# Shaping a minibinder against a methyltransferase domain

The target, from a methyltransferase type 11 domain-containing protein: MDTSSVFKVFESLPRLGGGDDEHTKKAFLFITDLPPGGGEILDVGCGKGAQTMALARLCQSCRIRAVDIHQPYIDTLEEKIIVEGFSGRIKTVCASMDNLPFEEESFDIIWAEGCASIIGIEQAVRYWKKFLKLGGYIMISDIFWFTKTPSEEPREFFAEFHPTMITEDEGFEIVRNAGLELVGSFRLPSQVWEESFYGQLRERFGGLEEEYADDKDALMVIDGLKKQTDIFDRYSDEFGNTYLIMRKSL

The starting binder, 63 residues in three helices: MKLARIAFLLFFFGSADRIITQISFKIRKLRKRIRDGDDDGDDDDEEEIEELEELVEELEKYS

Predicted starting complex, target first:
């Protein structure tokens, strides 16, 4: 099987983001009492660092430790840090999010966009709390069910690919049972995913099917993307990206 | 084959920026399972690791 044509299909797609800089900012605005000299931020699962850079711009006095298990992502972020002039404020660490090389109570803010579910949201919250200063904040964003009774079609779709997906209410319970205060929560409007990805993708299916008409593997990928788009179109009121902002009490 | 899995992974990891992070973590968990000595699943886990490592290698070409 030739996998290179499959990845050419992916490369031609619009980028799907879990969120955007506007909603990174909205989440950050729930954090109202950083130290006068700025805060220490841990950015977990930073990837190539889109939100890392956004956080650095949002808090010019903050220092950021950006963590990802994948060294090439760290290398890419390090180049951005130098180019954009953040070498004094952003440091990178190549480490697993379930084995962090930090002292307890080191951070004012722990930030995780699109990665807590990788280790499980409950495990993430309980483990990361150890590294949080008293009065500090954790922000996570991830995909959640908006209903306890999702329709059969999306339930079956996600059961194959995200079987541990939880409801927002279960997320709120995890925060409370970890002894943290939920300070705020909000959903990424589905229109963000429509505009950044699914609207553009929908317009491209016909052209992609023509381009790859003789490539059964590429057509299978396109069919999978069409199914994903159909689930989004019909059921986006039942699931999506939720931001949870929580605080460790004194 | 793993083509449907590839399409699905793009949806749930947001952007290519985090797809490899999640795949890398899954590889780490599978390797830990092998080290901890469950004989019944080790060959299946090794095959899955190889598939995931191939996927990472291909994704790095386009990232």
């Amino acid at each position: 099987m030739d996998t290179s044509s499959v990845f050419k299909v992916f490369e031609s797609l619009p980028r799907l983001g879990g969120g955007d800089d506007e909603h990174t900012k909205k989440a950050f605005l729930f954090i109202t009492d950083l130290p006068p000299g700025g805060g220490e931020i841990l950015d977990v699962g930073c990837g190539k660092g889109a939100q890392t850079m956004a956080l650095a711009r949002l808090c010019q006095s903050c220092r950021i430790r950006a963590v990802d298990i994948h060294q090439p992502y760290i290398d890419t972020l390090e180049e951005k840090i130098i180019v954009e002039g953040f070498s004094g404020r952003i440091k990178t660490v190549c480490a697993s999010m379930d084995n962090l090389p930090f002292e307890e109570e080191s951070f004012d803010i722990i930030w995780a966009e699109g990665c807590a579910s990788i280790i499980g949201i409950e495990q993430a919250v309980r483990y990361w709390k150890k590294f949080l200063k008293l009065g500090g904040y954790i922000m996570i964003s991830d995909i959640f069910w908006f209903t306890k009774t999702p329709s059969e079609e999306p339930r079956e779709f996600f059961a194959e690919f995200h079987p541990t997906m939880i409801t927002e209410d279960e997320g709120f319970e995890i925060v409370r049972n970890a002894g943290l205060e939920l300070v705020g929560s909000f959903r990424l409007p589905s229109q963000v995913w429509e505009e950044s990805f699914y609207g553009q993708l929908r317009e491209r299916f016909g052209g992609l099917e023509e381009e790859y008409a003789d490539d059964k593997d590429a057509l299978m990928v396109i069919d999978g993307l069409k199914k994903q788009t159909d689930i989004f179109d019909r059921y986006s009121d039942e699931f999506g990206n939720t931001y949870l902002i929580m605080r460790k009490s004194l | 084959m793993k083509l449907a899995r590839i399409a699905f992974l793009l949806f749930f990891f947001g952007s290519a920026d985090r797809i490899i992070t999640q795949i890398s973590f899954k590889i780490r968990k599978l390797r830990k399972r092998i080290r901890d000595g469950d004989d019944d699943g080790d060959d299946d886990d090794e095959e899955e690791i190889e598939e995931l490592e191939e996927l990472v290698e291909e994704l790095e070409k386009y990232s």

Every structure and every effect on binding described here was predicted by computer, and none was measured.

The site had two kinds of surface. Binder helix 1 lay among the target's aromatic residues, including F10, F157, F158 and F161. Helix 2 crossed more polar ground, past target K48, D68, Y73 and D98, with a hydrophobic patch at I118. Helix 3 rested against target F7.

Each design was compared with the working design, meaning the best one up to that point.

## The aromatic cluster and the target's K48

The first design combined R5→H and F12→M in the binder, and predicted binding was essentially unchanged. H5 settled against target F161, which the arginine had only grazed. M12 gave up the phenylalanine's contacts with target I143, F157 and F158 and met H162 instead. Neither replacement was kept.

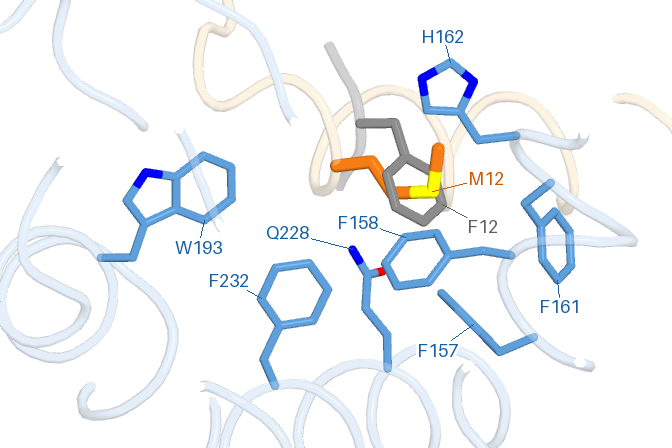
F12→M near target F157, F158 and H162, with the old side chain in gray, the new one in orange and target residues in blue. Here and below, any dashes link polar atoms that lie close in one sampled model; the text counts only contacts that most of the models share.

Next came D17→L, near the start of helix 2, which ranked worse. The aspartate had lain against target K48 while its backbone hydrogen-bonded to target Y73. With leucine, the binder could not be placed reliably. An acid plausibly suited the neighboring lysine better than a hydrocarbon did, and D17 stayed.

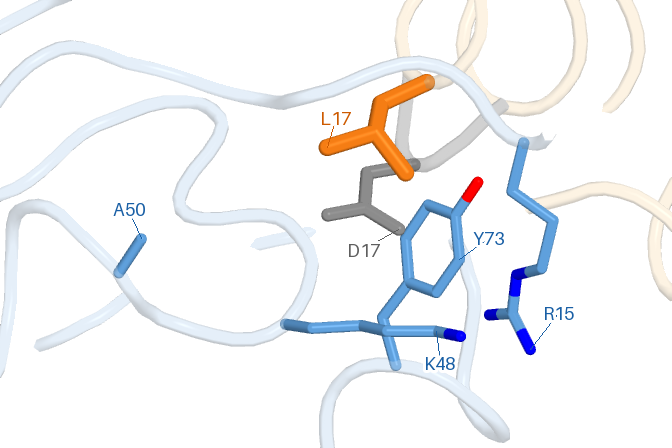
D17→L beside target K48 and Y73.

Q22→Y, farther along that helix, was predicted to be harmless. Glutamine and tyrosine both leaned on target I118, so the ring found no new partner, and the working design remained as it was.

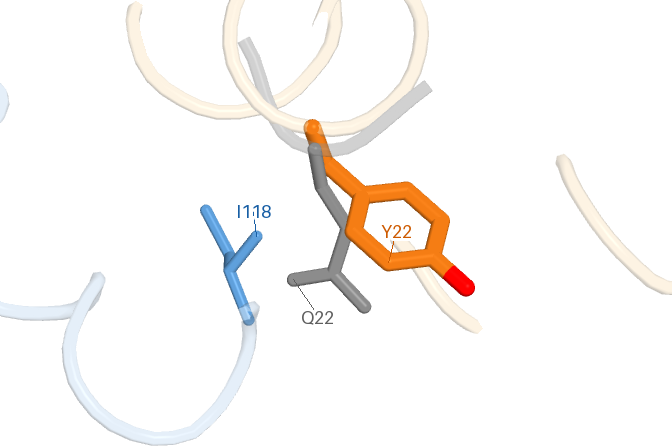
Q22→Y next to target I118.

With F8→W and D17→E together, predicted binding was reduced. Binder F8 had sat against target F157 and F161, but the new side chains had no trustworthy position. Tryptophan may have been too bulky, although the two effects could not be separated. Both replacements were dropped.

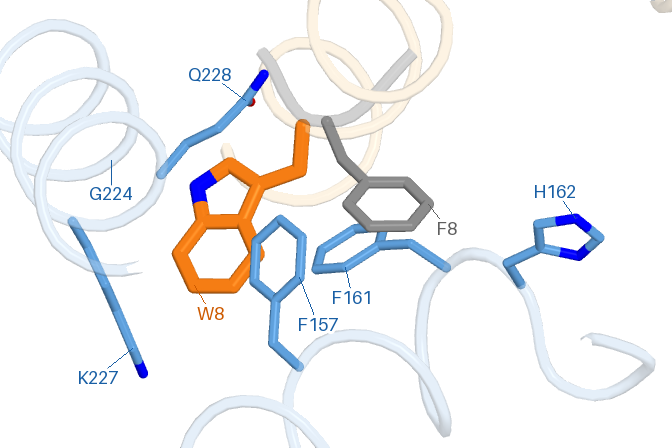
F8→W among target F157, F161, G224 and Q228.

Pairing I6→H with F12→W left the ranking about level. Binder position 6 moved from target F7 and F10 to F161. W12 retained target F157 and F158, lost I143, and reached Q228 and F239, while binder F11 lost contact with that glutamine. The gains and losses may have cancelled, and the pair was set aside.

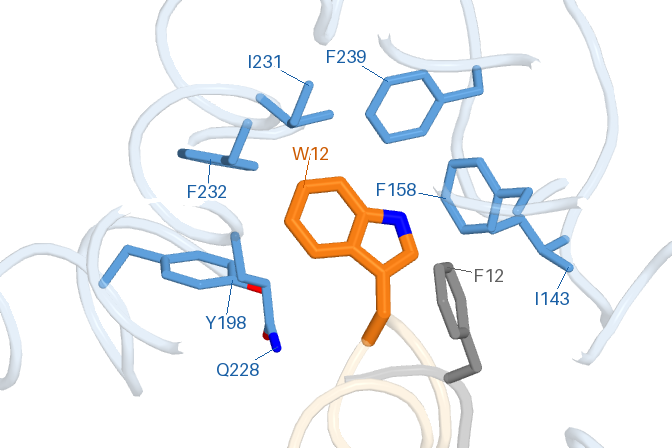
F12→W with target I143, F158, Q228 and F239.

## Along the target's N-terminal helix

A16→M with Y62→H made no real difference to predicted binding. H62 preserved the tyrosine's packing against target F7 and E11 and added a hydrogen bond to E11. M16, however, lacked the backbone hydrogen bond that alanine had made to target Y73. Neither was adopted.

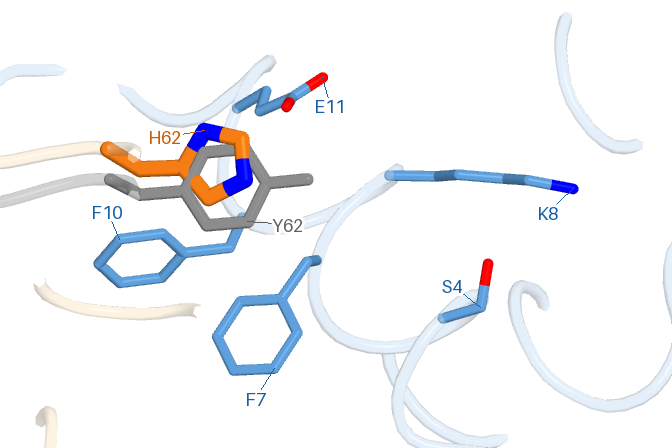
Y62→H alongside target F7 and E11.

The design with L10→I ranked about the same as the working design. Either hydrophobic isomer could rest on target F10. Binder A7 picked up a contact with target L225 to no evident benefit, and leucine stayed.

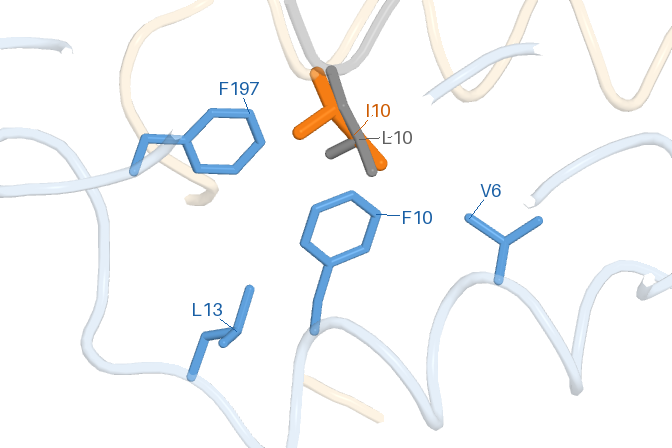
L10→I near target F10, L13 and F197.

## Around the target's D98 and K48

R28→Y, on helix 2, was predicted to be helpful. Arginine had touched target I69 and S96 and formed a salt bridge with D98. Tyrosine maintained the packing, and the neighboring binder K29 took over the salt bridge. The ring probably offered a firmer packing surface while the charge pairing survived. This became the working design.

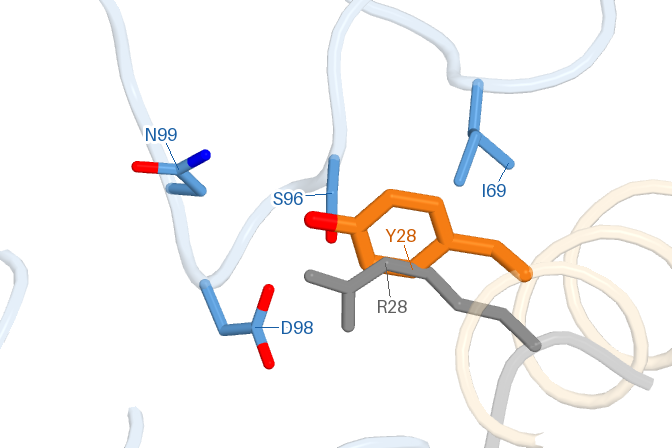
R28→Y facing target I69, S96, D98 and N99.

The next design carried A4→Y, A7→P, D17→E and S63→D, and predicted binding improved. Binder position 4 switched from target F161 to M1. Where A7 had made only glancing contact, P7 nestled against target F10 and L225, with a backbone hydrogen bond to Q228.

E17 lay against target K48 and Y73 and hydrogen-bonded to the lysine's backbone, though the backbone bonds from binder positions 16 and 17 to Y73 were gone. S63 had hardly reached the target, whereas D63 formed a salt bridge with K48 and a hydrogen bond with Y73. Acids around a lysine made chemical sense, but no single replacement could take the credit. All four were carried forward.

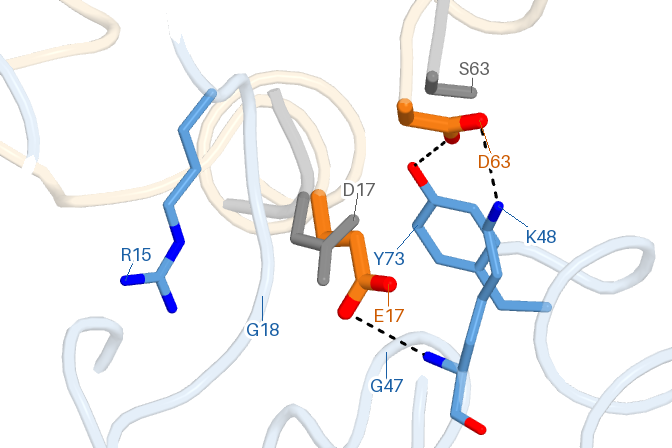
D17→E and S63→D around target K48 and Y73.

## Between the target's H162 and I118

F12→M and Q22→Y then returned as a pair, which ranked better. M12 left target I143 and F158 for H162, and Y22 stayed on target I118, as glutamine had. Nearby, binder F11 gained target F157 and I231, and binder F13 gained I118, while binder P7 and F8 lost some packing.

Both replacements joined the working design. Each had appeared earlier without benefit, so the gain may have depended on their pairing or on the intervening changes.

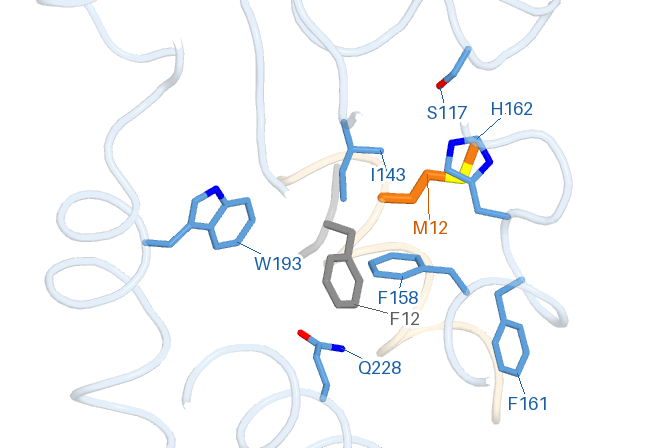
F12→M amid target I143, F158 and H162.

F8→Y with F25→V gave weaker predicted binding. Y8 touched target F157 and F161 just as phenylalanine had. Binder F25 had spanned target D98, I118 and I119, but valine reached only I118. That lost coverage was a likely cause, though the added hydroxyl at position 8 could also have mattered. Both phenylalanines stayed.

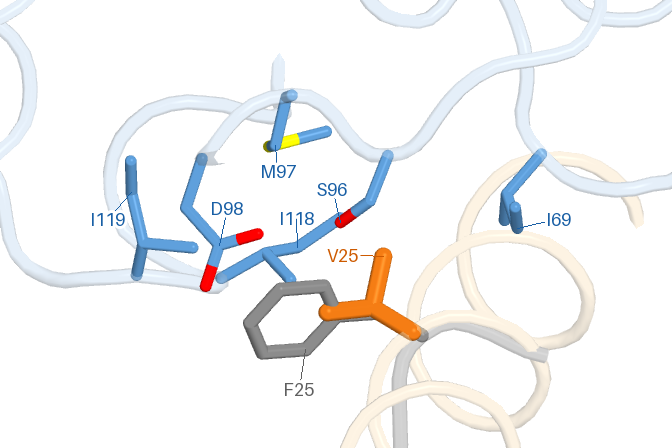
F25→V opposite target D98, I118 and I119.

After M12→V and A16→L, predicted binding was stronger. The compact, branched V12 touched target F158 and F161 as well as the methionine's partner, H162. L16 reached target F10, where alanine had merely brushed Y73. Binder R18 also traded a salt bridge with target E113 for hydrogen bonds to Q51 and the G45 backbone. Closer hydrophobic packing at either replaced position could have explained the gain, and both were kept.

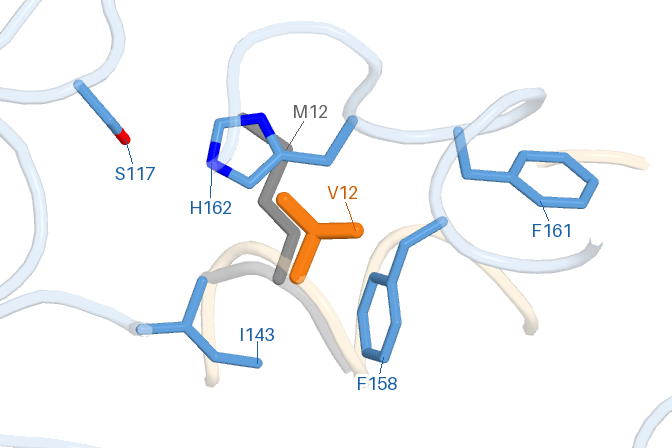
M12→V with target F158, F161 and H162.

## The aromatic pocket and its polar neighbors

A design combining R5→K, F8→N, F11→L and R18→K left predicted binding about where it was. K5 preserved the salt bridge to target E160. K18 still bonded to the backbone of target G45 and E113, though no longer to Q51. N8 remained against target F157 and F161 and added a hydrogen bond to Q228. L11 held target F158, Y198 and Q228 but lost F157, F232 and F239. Enough of the original chemistry apparently survived, but the working design did not change.

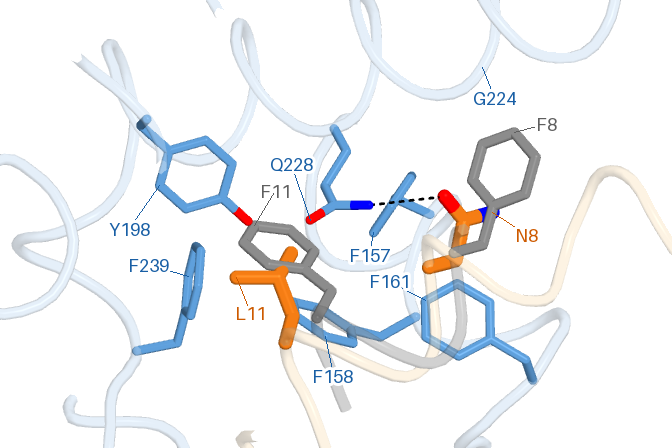
F11→L and F8→N among target F157, F158, F161, Y198 and Q228.

The combination of P7→K, L10→V, F11→D and R18→E ranked far worse and was discarded. No dependable bound structure emerged, so only the old contacts offered clues. P7 and L10 had lain on hydrophobic surface around target F10, and F11 had occupied an aromatic pocket, where burying a charge would be costly. R18 had donated hydrogen bonds to the target backbone, which a glutamate side chain could not do. Any of these changes might have contributed.

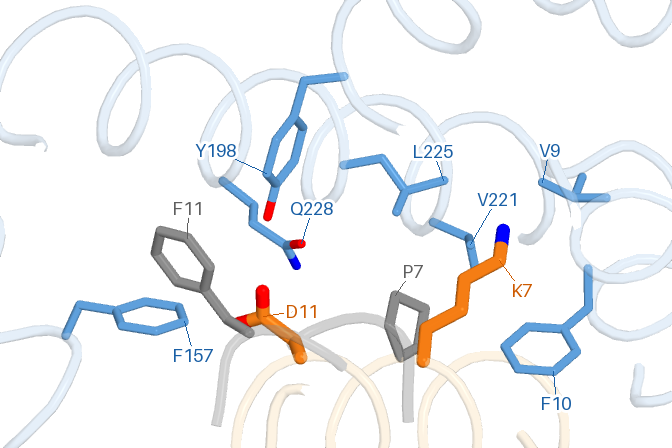
F11→D and P7→K, laid onto the earlier design's pose, near target F10, F157, Y198 and L225.

Taken together, L3→Y, V12→W, S15→Y and Y28→H were predicted to be harmful. Y3 kept the leucine's partners, target T3, V6 and F7. W12 hydrogen-bonded to target S117 and H162 but left F158 and F161. Y15 spread over target L16, G17 and G18, a stretch that serine had scarcely reached. H28 lost the tyrosine's hydrogen bond to target N99, and binder L16 came away from target F10. These mixed contacts did not single out a cause, and none of the replacements was retained.

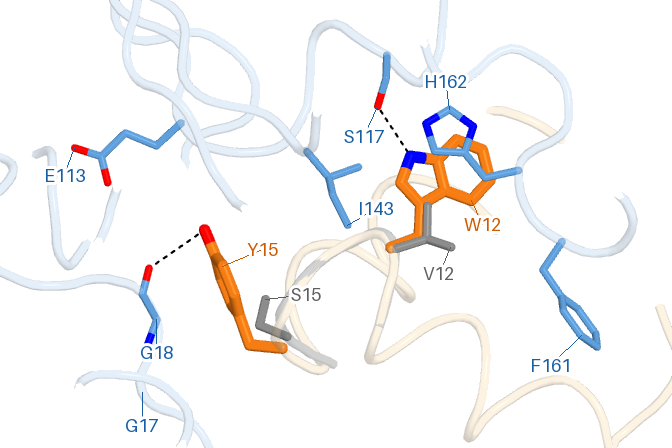
V12→W and S15→Y near target G17, G18, S117 and H162.

On its own, F11→L was predicted to be harmless. Leucine lost target F232 but kept F157, F158, Y198, Q228 and F239, and its backbone hydrogen-bonded to Q228. The pocket therefore seemed to accept a sizeable hydrophobic side chain with or without a ring. Phenylalanine stayed.

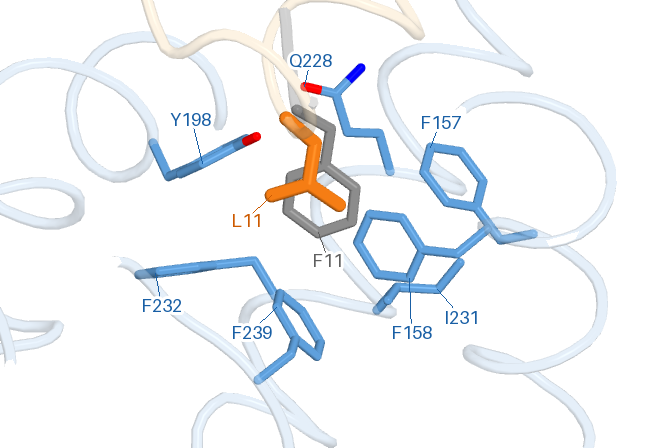
F11→L surrounded by target F157, F158, Y198, F232 and F239.

## The whole interface

The best design overall carried A4→Y, A7→P, F12→V (by way of methionine), A16→L, D17→E, Q22→Y, R28→Y and S63→D. It ranked far better than the starting binder, and its interface was predicted with confidence.

Its sequence: MKLYRIPFLLFVFGSLERIITYISFKIYKLRKRIRDGDDDGDDDDEEEIEELEELVEELEKYD

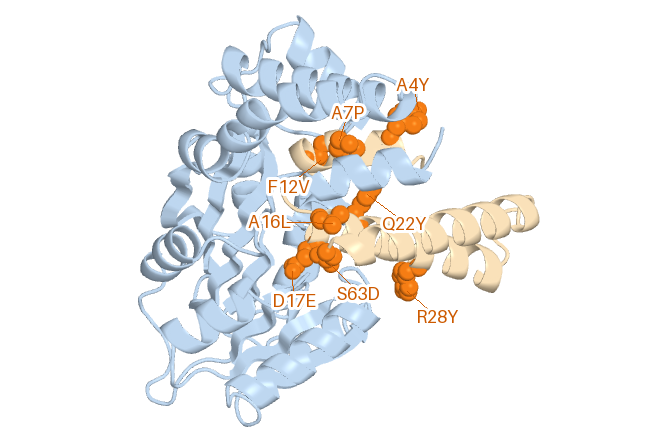
The final complex, with the target in pale blue, the binder in pale orange and the side chains that differ from the start as orange spheres.

So what did this target want from a binder? On helix 1, the predictions favored a largely hydrophobic face: proline at position 7, leucine or isoleucine at 10, phenylalanine or leucine at 11, and valine at 12, which arrived together with leucine at 16. Position 8 kept phenylalanine, although asparagine was tolerated in one combination.

On the polar side, they favored acids at binder positions 17 and 63 around target K48, and arginine, or perhaps lysine, at 18 to bond with the target backbone. Farther along helix 2, they favored aromatic rings at 22 and 25 over target I118, and tyrosine at 28 against target I69, with binder K29 pairing with target D98.

The clearest single thing to avoid was leucine in place of the acid at 17. The other warnings came from combined replacements and were less certain: charges at 7 or 11, an acid at 18, larger rings at 8, a small side chain at 25, and added bulk at 12 and 15 alongside the loss of Y28.